An arginine stands out on the target surface considered here, one of a pair that flank a phenylalanine along a β-strand and present long, positively charged side chains to any approaching partner. The target was a PqqD family protein from a Myxococcales bacterium, possibly a single domain of it, and the binder was a 75-residue miniprotein. All structures and binding outcomes described below were computed, not measured.

Target sequence: MPQPERFALHSHARFRVIDGEGVFVLQESGEVLVVNRVAAAVVAGVREGASRAELVSRLVTRFDVEHARASQDVDALLQDLVAAGALVPTPDTSGSDR

Starting binder: SILEEAERIAAELGAESIDDAIELAWNLFDEAEEAEEEGAPEEETEKALRAAKILLEGKKEETGRRRYIYNYLNQ

The two are predicted to dock like this:
């Protein structure tokens, strides 16, 4: 089964890093999600067009975490954010489609 | 208090109360993004984002909005 490699912020969500935390505002549900600094860095990478593999590699390098653990945590974070309506999977292109 | 500060910011933005705090914060996020694209001073965008955070924290104090925290550092 194909697994998403690229993601984008949902069109009805907004995200900003504020005082070291990541804050999502979800327009449709009216909910606010807050993530810690590490998760916010992952999301910032998503917005820059980084692939899942690139995000995992960054965590391994910056936080001295084993690759299998970093992969697991990134997958969990992205899945949670997709389920919450904060992110959507995008086509496996250069990510410059929009 | 954070609620009093949030209400002050809401009034400054033309709202009658923080009932519209989510919408106000949404608009401030958009304004910050536009300012960043135009190369505005970093201080100006940070001020707008701080205002948005205060509005959201004040609304949380009033209604208890849902919050998700993911702690990578505690792995």
């Amino acid at each position: 089964m194909p697994q998403p490699e690229r993601f984008a912020l949902h069109s009805h969500a907004r995200f900003r890093v504020i005082d070291g935390e990541g804050v999502f505002v979800l327009q449709e549900s009216g909910e606010v999600l807050v993530v810690n600094r590490v998760a916010a860095a992952v999301v910032a990478g998503v917005r820059e067009g980084a692939s899942r593999a690139e995000l995992v590699s960054r965590l391994v390098t910056r936080f001295d975490v084993e690759h299998a653990r970093a992969s697991q945590d990134v997958d969990a974070l992205l899945q949670d954010l997709v389920a919450a309506g904060a992110l959507v999977p995008t086509p496996d292109t250069s990510g410059s489609d929009r | 208090s954070i609620l009093e500060e949030a209400e002050r910011i809401a009034a400054e933005l033309g709202a009658e109360s923080i009932d519209d705090a989510i919408e106000l914060a949404w608009n401030l996020f958009d304004e910050a993004e536009e300012a960043e694209e135009e190369g505005a001073p970093e201080e100006e965008t940070e001020k707008a984002l701080r205002a948005a955070k205060i509005l959201l924290e004040g609304k949380k104090e009033e209604t208890g909005r849902r919050r998700y925290i993911y702690n990578y550092l505690n792995q």

Each variant carried mutations in the binder and was compared with the baseline, the best design up to that point. The starting binder, which served as the first baseline, could not be placed on the target with confidence.

Y72H left predicted affinity essentially unchanged. Neither tyrosine nor histidine at this loop position gave a reliable model of the complex, so the exchange revealed little about the local chemistry. The starting binder remained the baseline.

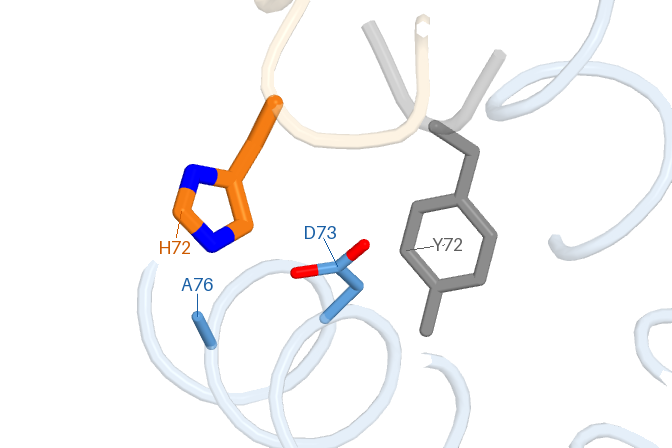
Y72H near target D73 and A76, with the old binder laid onto the new pose, the old side chain in gray, the new one in orange and target residues in blue. These views use one predicted model apiece and draw its polar contacts as dashes; the discussion ignores those that don't recur across predictions.

With A32Q/N71H, predicted affinity decreased. The variant put a polar amide on the second helix and an imidazole in the C-terminal loop. Its placement was still uncertain, leaving no contacts to explain the decrease, and it was discarded.

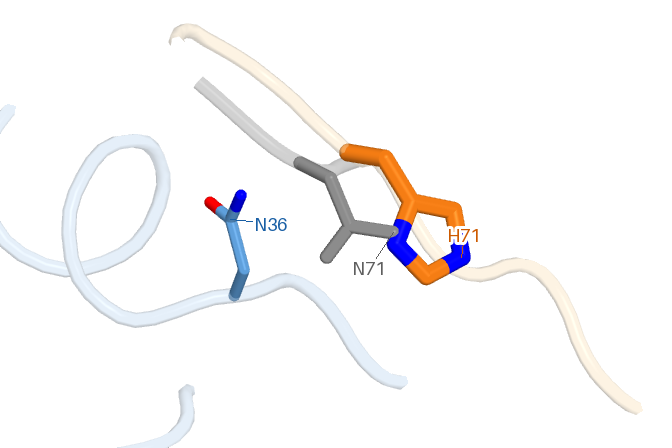
N71H shown with target N36.

L49Y/Y70W also lowered predicted affinity. Both mutations added aromatic bulk, on the third helix and in the C-terminal loop respectively. No dependable binding mode emerged, and their effects could not be separated.

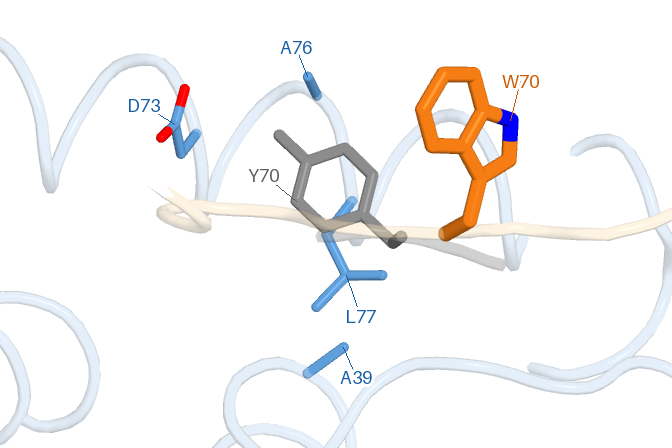
Y70W shown with target A39, D73, A76 and L77.

A decrease in predicted affinity followed L56F. The ring may have suited this third-helix position less well than the smaller leucine, although no trustworthy pose was available to support that reading. Leucine stayed.

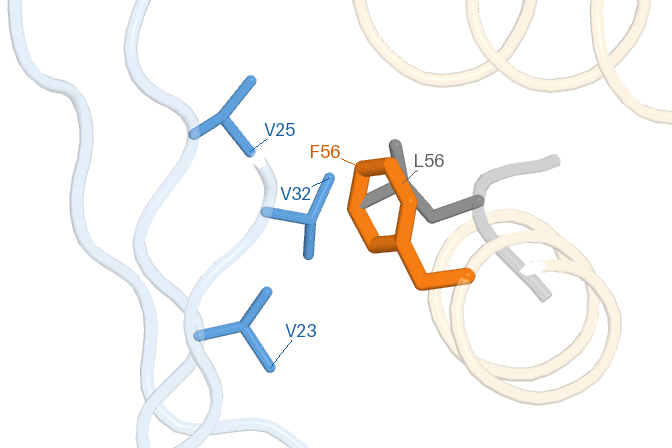
L56F shown with target V23, V25 and V32.

W26Y/A32V increased predicted affinity and became the baseline. The binder now took up a defined position, with both mutated residues of its second helix near the target's strands. Y26 lay against target H12, A13, R14, V25 and Q27, and hydrogen-bonded to R14 and Q27, whereas binder V32 only grazed target R16. Tyrosine combines a flat packing surface with a hydroxyl that can donate or accept hydrogen bonds, which plausibly suited this partly polar patch. The contacts pointed to Y26, but neither mutation was tested alone.

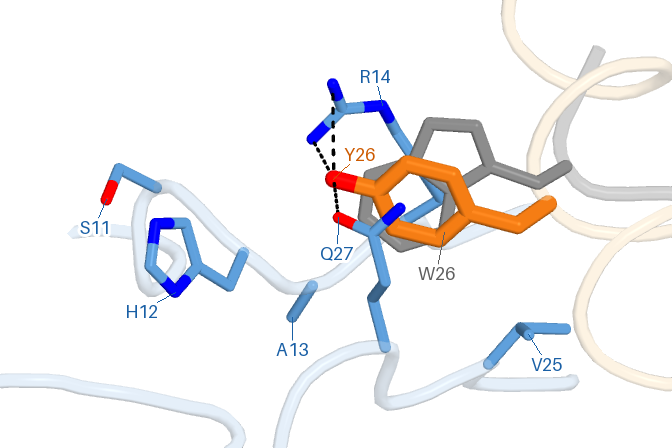
W26Y shown with target S11, H12, A13, R14, V25 and Q27.

For E36A/Y72H, predicted affinity decreased and the pose became uncertain again. In the baseline, binder E36 had formed a salt bridge with target R16, which alanine could not supply. Binder Y72 had rested on target D73, A76 and L77 and made a backbone hydrogen bond to N36. Either mutation could have been responsible, since the earlier neutral result for Y72H came from a binder with no settled interface.

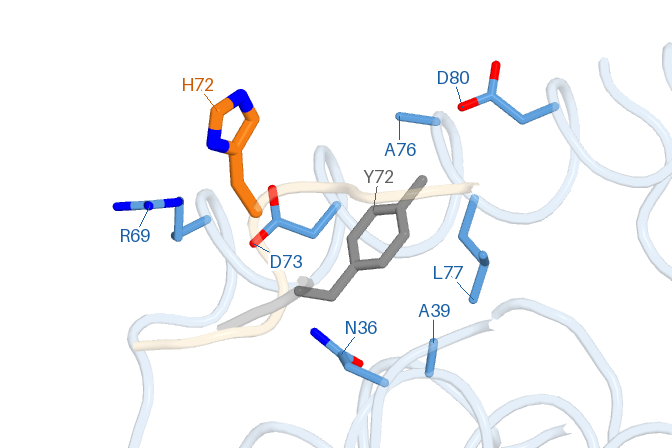
Y72H shown with target N36, A39, R69, D73, A76, L77 and D80.

Y26Q/Y72H likewise decreased predicted affinity. Glutamine could still form hydrogen bonds, but it lacked the ring that Y26 had laid over target H12, R14 and V25, and the complex lost its defined arrangement. This was consistent with a need for aromatic packing at binder position 26, though the accompanying Y72H prevented a firm assignment. Both tyrosines were retained.

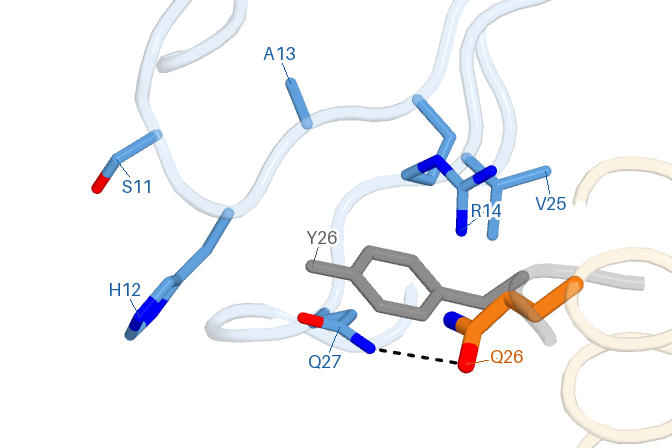
Y26Q shown with target S11, H12, A13, R14, V25 and Q27.

Predicted affinity fell sharply with K53E/Y72F. K53, on the binder's third helix, had packed against target I18, hydrogen-bonded to its backbone and formed a salt bridge with E21. Glutamate would replace that attraction with repulsion and could not donate the hydrogen bond. Charge reversal was thus a likely reason the variant could no longer be placed reliably, but Y72 had also lost its hydroxyl. The baseline stood.

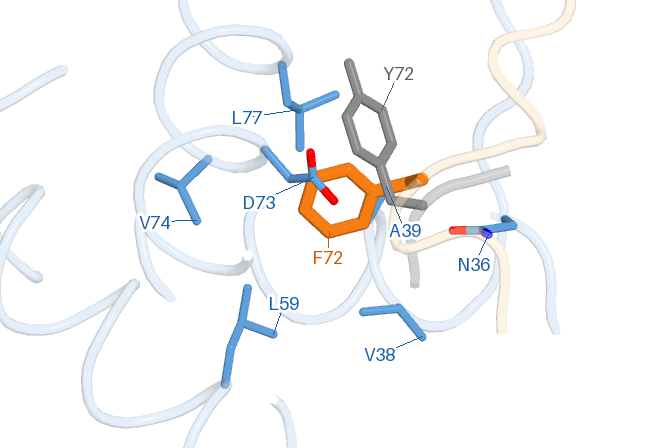
Y72F shown with target N36, V38, A39, L59, D73, V74 and L77.

R67K decreased predicted affinity despite conserving the charge. R67 belonged to a short binder strand that paired with the target through backbone hydrogen bonds to V32 and V34, while its side chain lay on L33 and formed a salt bridge with E31. With lysine, no convincing pose remained. Positive charge alone was apparently insufficient, perhaps because arginine reaches farther and can engage a carboxylate with its broad, planar guanidinium group.

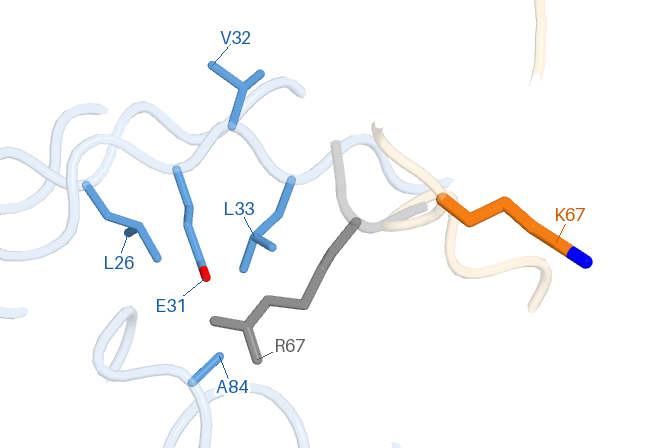
R67K shown with target L26, E31, V32, L33 and A84.

R66Y produced a large increase in predicted affinity and was carried into the baseline. At this position on the binder strand, arginine had touched target V32 alone, whereas tyrosine covered both V32 and V34. Alternate residues of a β-strand point the same way, so these valines form a continuous nonpolar patch, and a ring probably shielded it better than a flexible, charged chain. Elsewhere, binder K53 gained contact with target V23, and binder Y72 lost its backbone hydrogen bond to target N36.

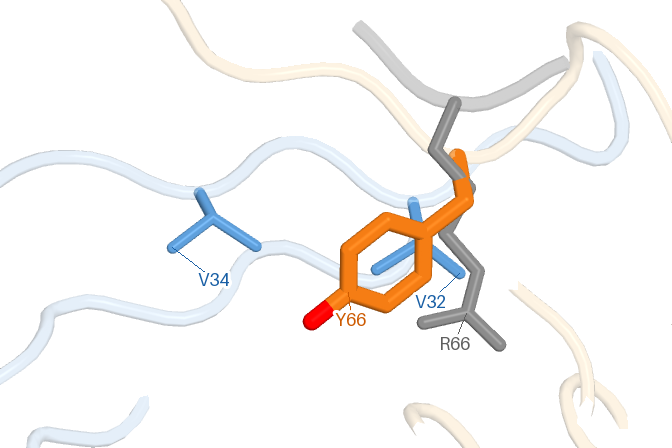
R66Y shown with target V32 and V34.

F29L/I69V decreased predicted affinity steeply and left the binding mode unresolved. F29, on the binder's second helix, had nestled among target R14, F15, R16, I18 and V25. Binder I69, just beyond the strand, had packed on target L33 and continued the backbone pairing with V34. Both replacements were hydrophobic but smaller, suggesting that one or both sites needed to be filled more completely. Neither was kept.

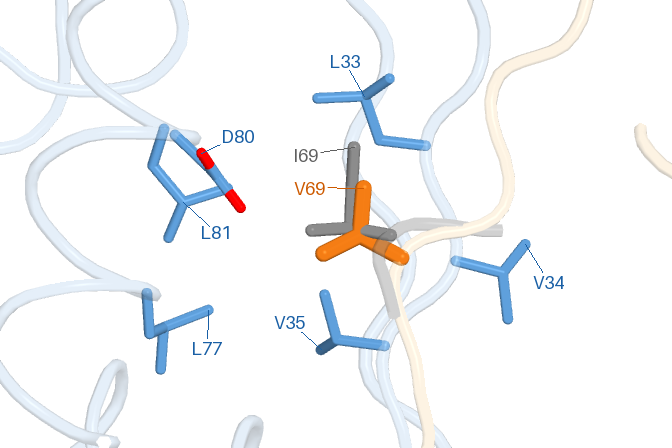
I69V shown with target L33, V34, V35, L77, D80 and L81.

The variant L56I/Y72F showed a large decrease in predicted affinity, yet its contacts looked extensive. Binder I56 still met target V32, as leucine had. Where Y72 had packed only on target D73, F72 also reached V38, A39, V42, L59, V74 and L77 and restored the backbone hydrogen bond to N36. Binder F29 and L73 picked up target V23 and R69, respectively. These contacts did not account for the loss, a reminder that touching more residues need not improve a design.

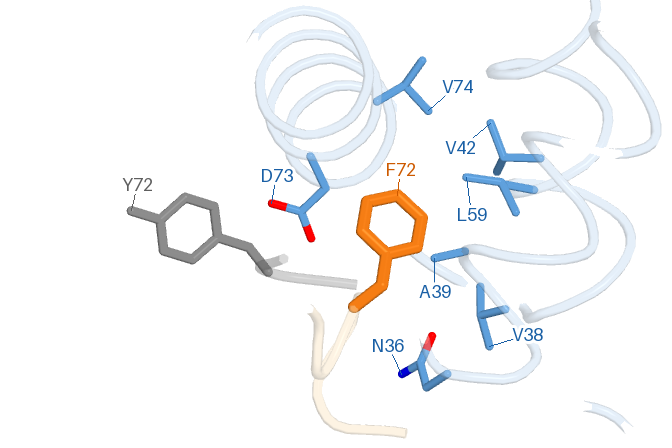
Y72F, with the old binder laid onto the new pose, shown with target N36, V38, A39, V42, L59, D73 and V74.

I69F/Q75N made no appreciable difference to predicted affinity. Binder F69 preserved the contact with target L33 and the backbone pairing with V34, and extended to V35, D80 and L81. Binder residue 75 only brushed target R69 in either form. Binder Y70 gained a hydrogen bond to target E21, while binder Y72 traded its packing on D73 for the backbone hydrogen bond to N36. There appeared to be room for a ring at position 69 but no clear benefit, and the baseline was unchanged.

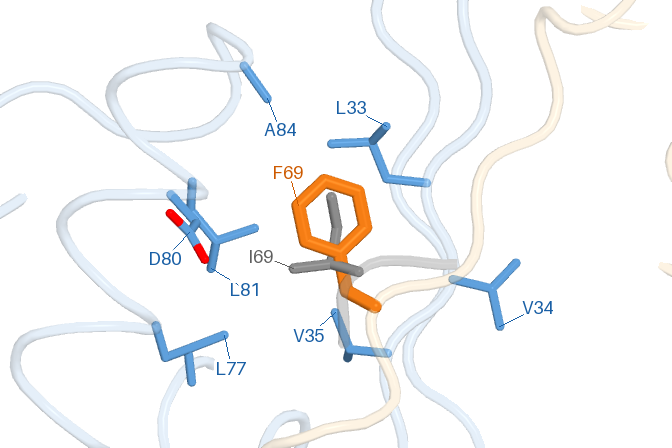
I69F shown with target L33, V34, V35, L77, D80, L81 and A84.

With L56M/R67I, predicted affinity dropped substantially. Binder I67 maintained the backbone hydrogen bonds to target V32 and V34 and packed on E31 and L33, but the salt bridge with E31 was gone. Binder M56 made only glancing contact with target V32. Either loss may have mattered, and intact strand pairing was not enough to compensate. The variant was rejected.

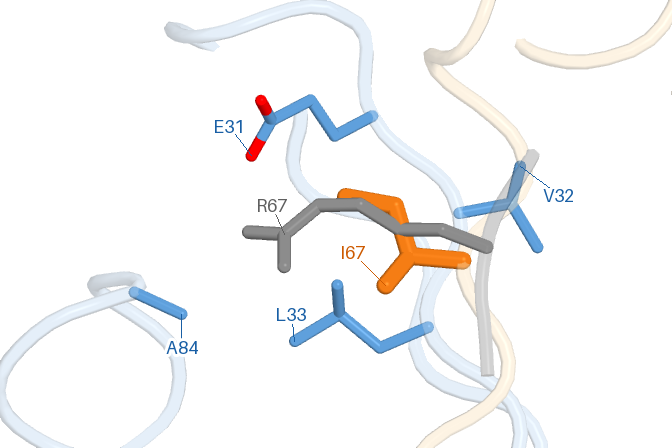
R67I shown with target E31, V32, L33 and A84.

L56S on its own caused a large decrease in predicted affinity. A small polar side chain replaced the leucine that had rested on target V32, and the binder no longer docked with any certainty. Lost nonpolar packing was a plausible cause. Since variants containing phenylalanine, isoleucine or methionine here had also fared poorly, the latter two alongside other mutations, leucine's shape may have mattered as well as its hydrophobicity.

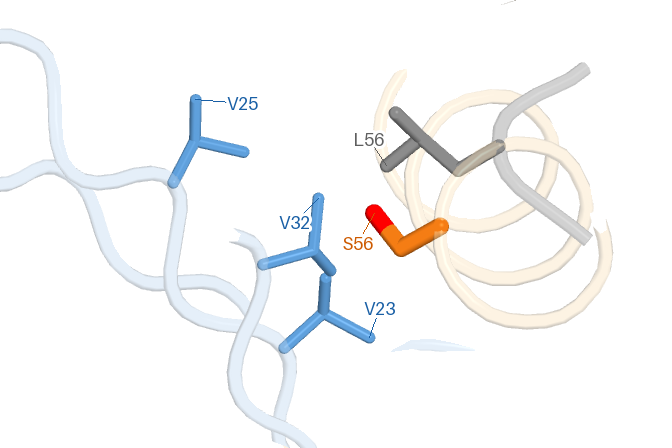
L56S, with the variant laid onto the earlier design's pose, shown with target V23, V25 and V32.

Predicted affinity increased with I2E/K59Y, which became the baseline. Neither position, one near the binder's N-terminus and the other on its third helix, made persistent contact with the target before or after mutation. Elsewhere, binder F29 gained target V23, and binder Y72 recovered its backbone hydrogen bond to target N36. Similar gains had accompanied the unsuccessful L56I/Y72F, so they offered little explanation. An indirect effect on the binder's fold was possible, with neither mutation singled out.

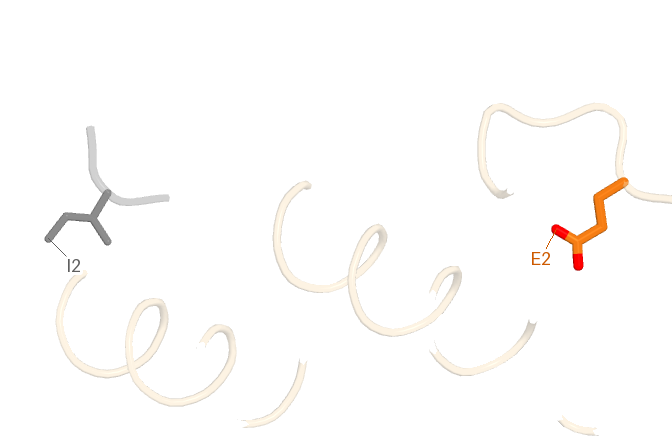
I2E, with the old binder laid onto the new pose and no target residue close enough to be drawn.

K47L left predicted affinity about where it was. Neither side chain at this third-helix position engaged the target steadily. Binder Y26 regained a hydrogen bond to target Q27, binder Y72 and L73 gained contact with target D80 and A39 respectively, and Y72 again lost its bond to N36. These shifts brought no net advantage, and lysine was retained.

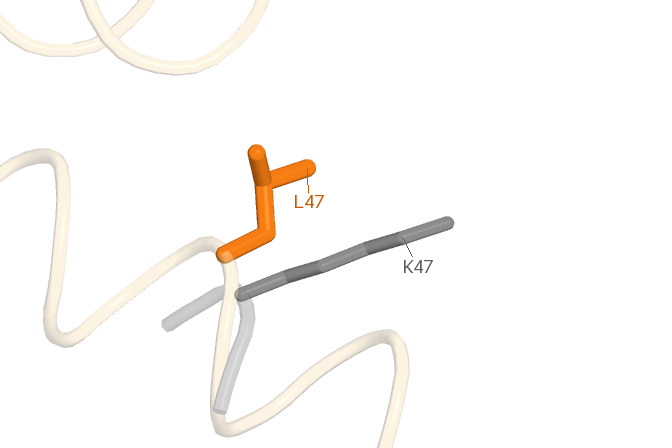
K47L, with no target residue close enough to be drawn.

After L24I/E31Y, predicted affinity was also effectively the same. Both positions lay on the binder's second helix without lasting contact with the target, and the new side chains created none. The mutations were not adopted.

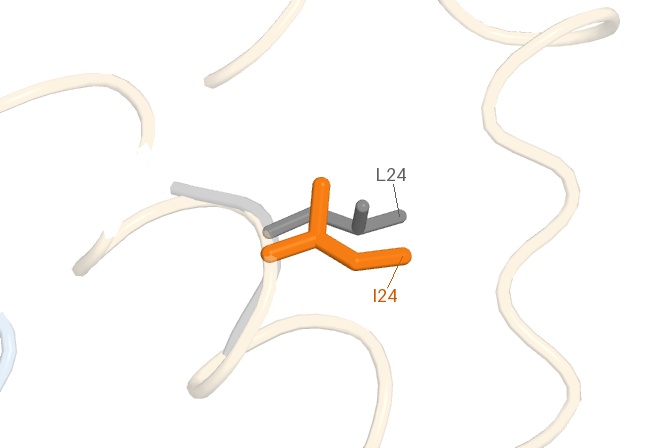
L24I, with no target residue close enough to be drawn.

The best design overall carried I2E/W26Y/A32V/K59Y/R66Y. It had a confidently modelled interface and a far higher predicted affinity than the starting binder.

Final binder: SELEEAERIAAELGAESIDDAIELAYNLFDEVEEAEEEGAPEEETEKALRAAKILLEGYKEETGRYRYIYNYLNQ

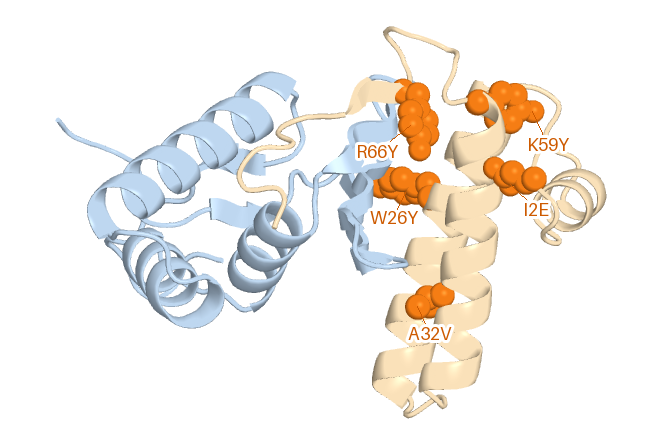
The whole final complex, with the target in pale blue, the binder in pale orange and the side chains that differ from the start as orange spheres.

The predictions favored a binder that paired a short strand with target V32 and V34 and laid two helices over the neighboring sheet. The best-supported preferences, each isolated by a single mutation, were tyrosine at binder position 66 over target V32 and V34, arginine at 67 opposite target E31, and leucine at 56 against target V32. Evidence from paired mutations also favored tyrosine at 26, packing on and hydrogen-bonding to target R14, phenylalanine at 29 among target R14, R16, I18, V23 and V25, and isoleucine or phenylalanine at 69 on target L33.

Complementary charges surrounded this core. Binder K53 paired with target E21 and binder E36 with target R16, and variants that removed either pairing fared worse. Binder D30, E33 and R50 formed salt bridges with target R14, R47 and D19, respectively, although they were never varied. Nor was binder E57, which remained near the like-charged target E21.

The predictions argued against shrinking the hydrophobic side chains of the interface, placing an acid at binder position 53, or treating lysine as equivalent to arginine at 67. They also gave no reason to replace the tyrosine at 72, however many additional contacts a substitute appeared to make.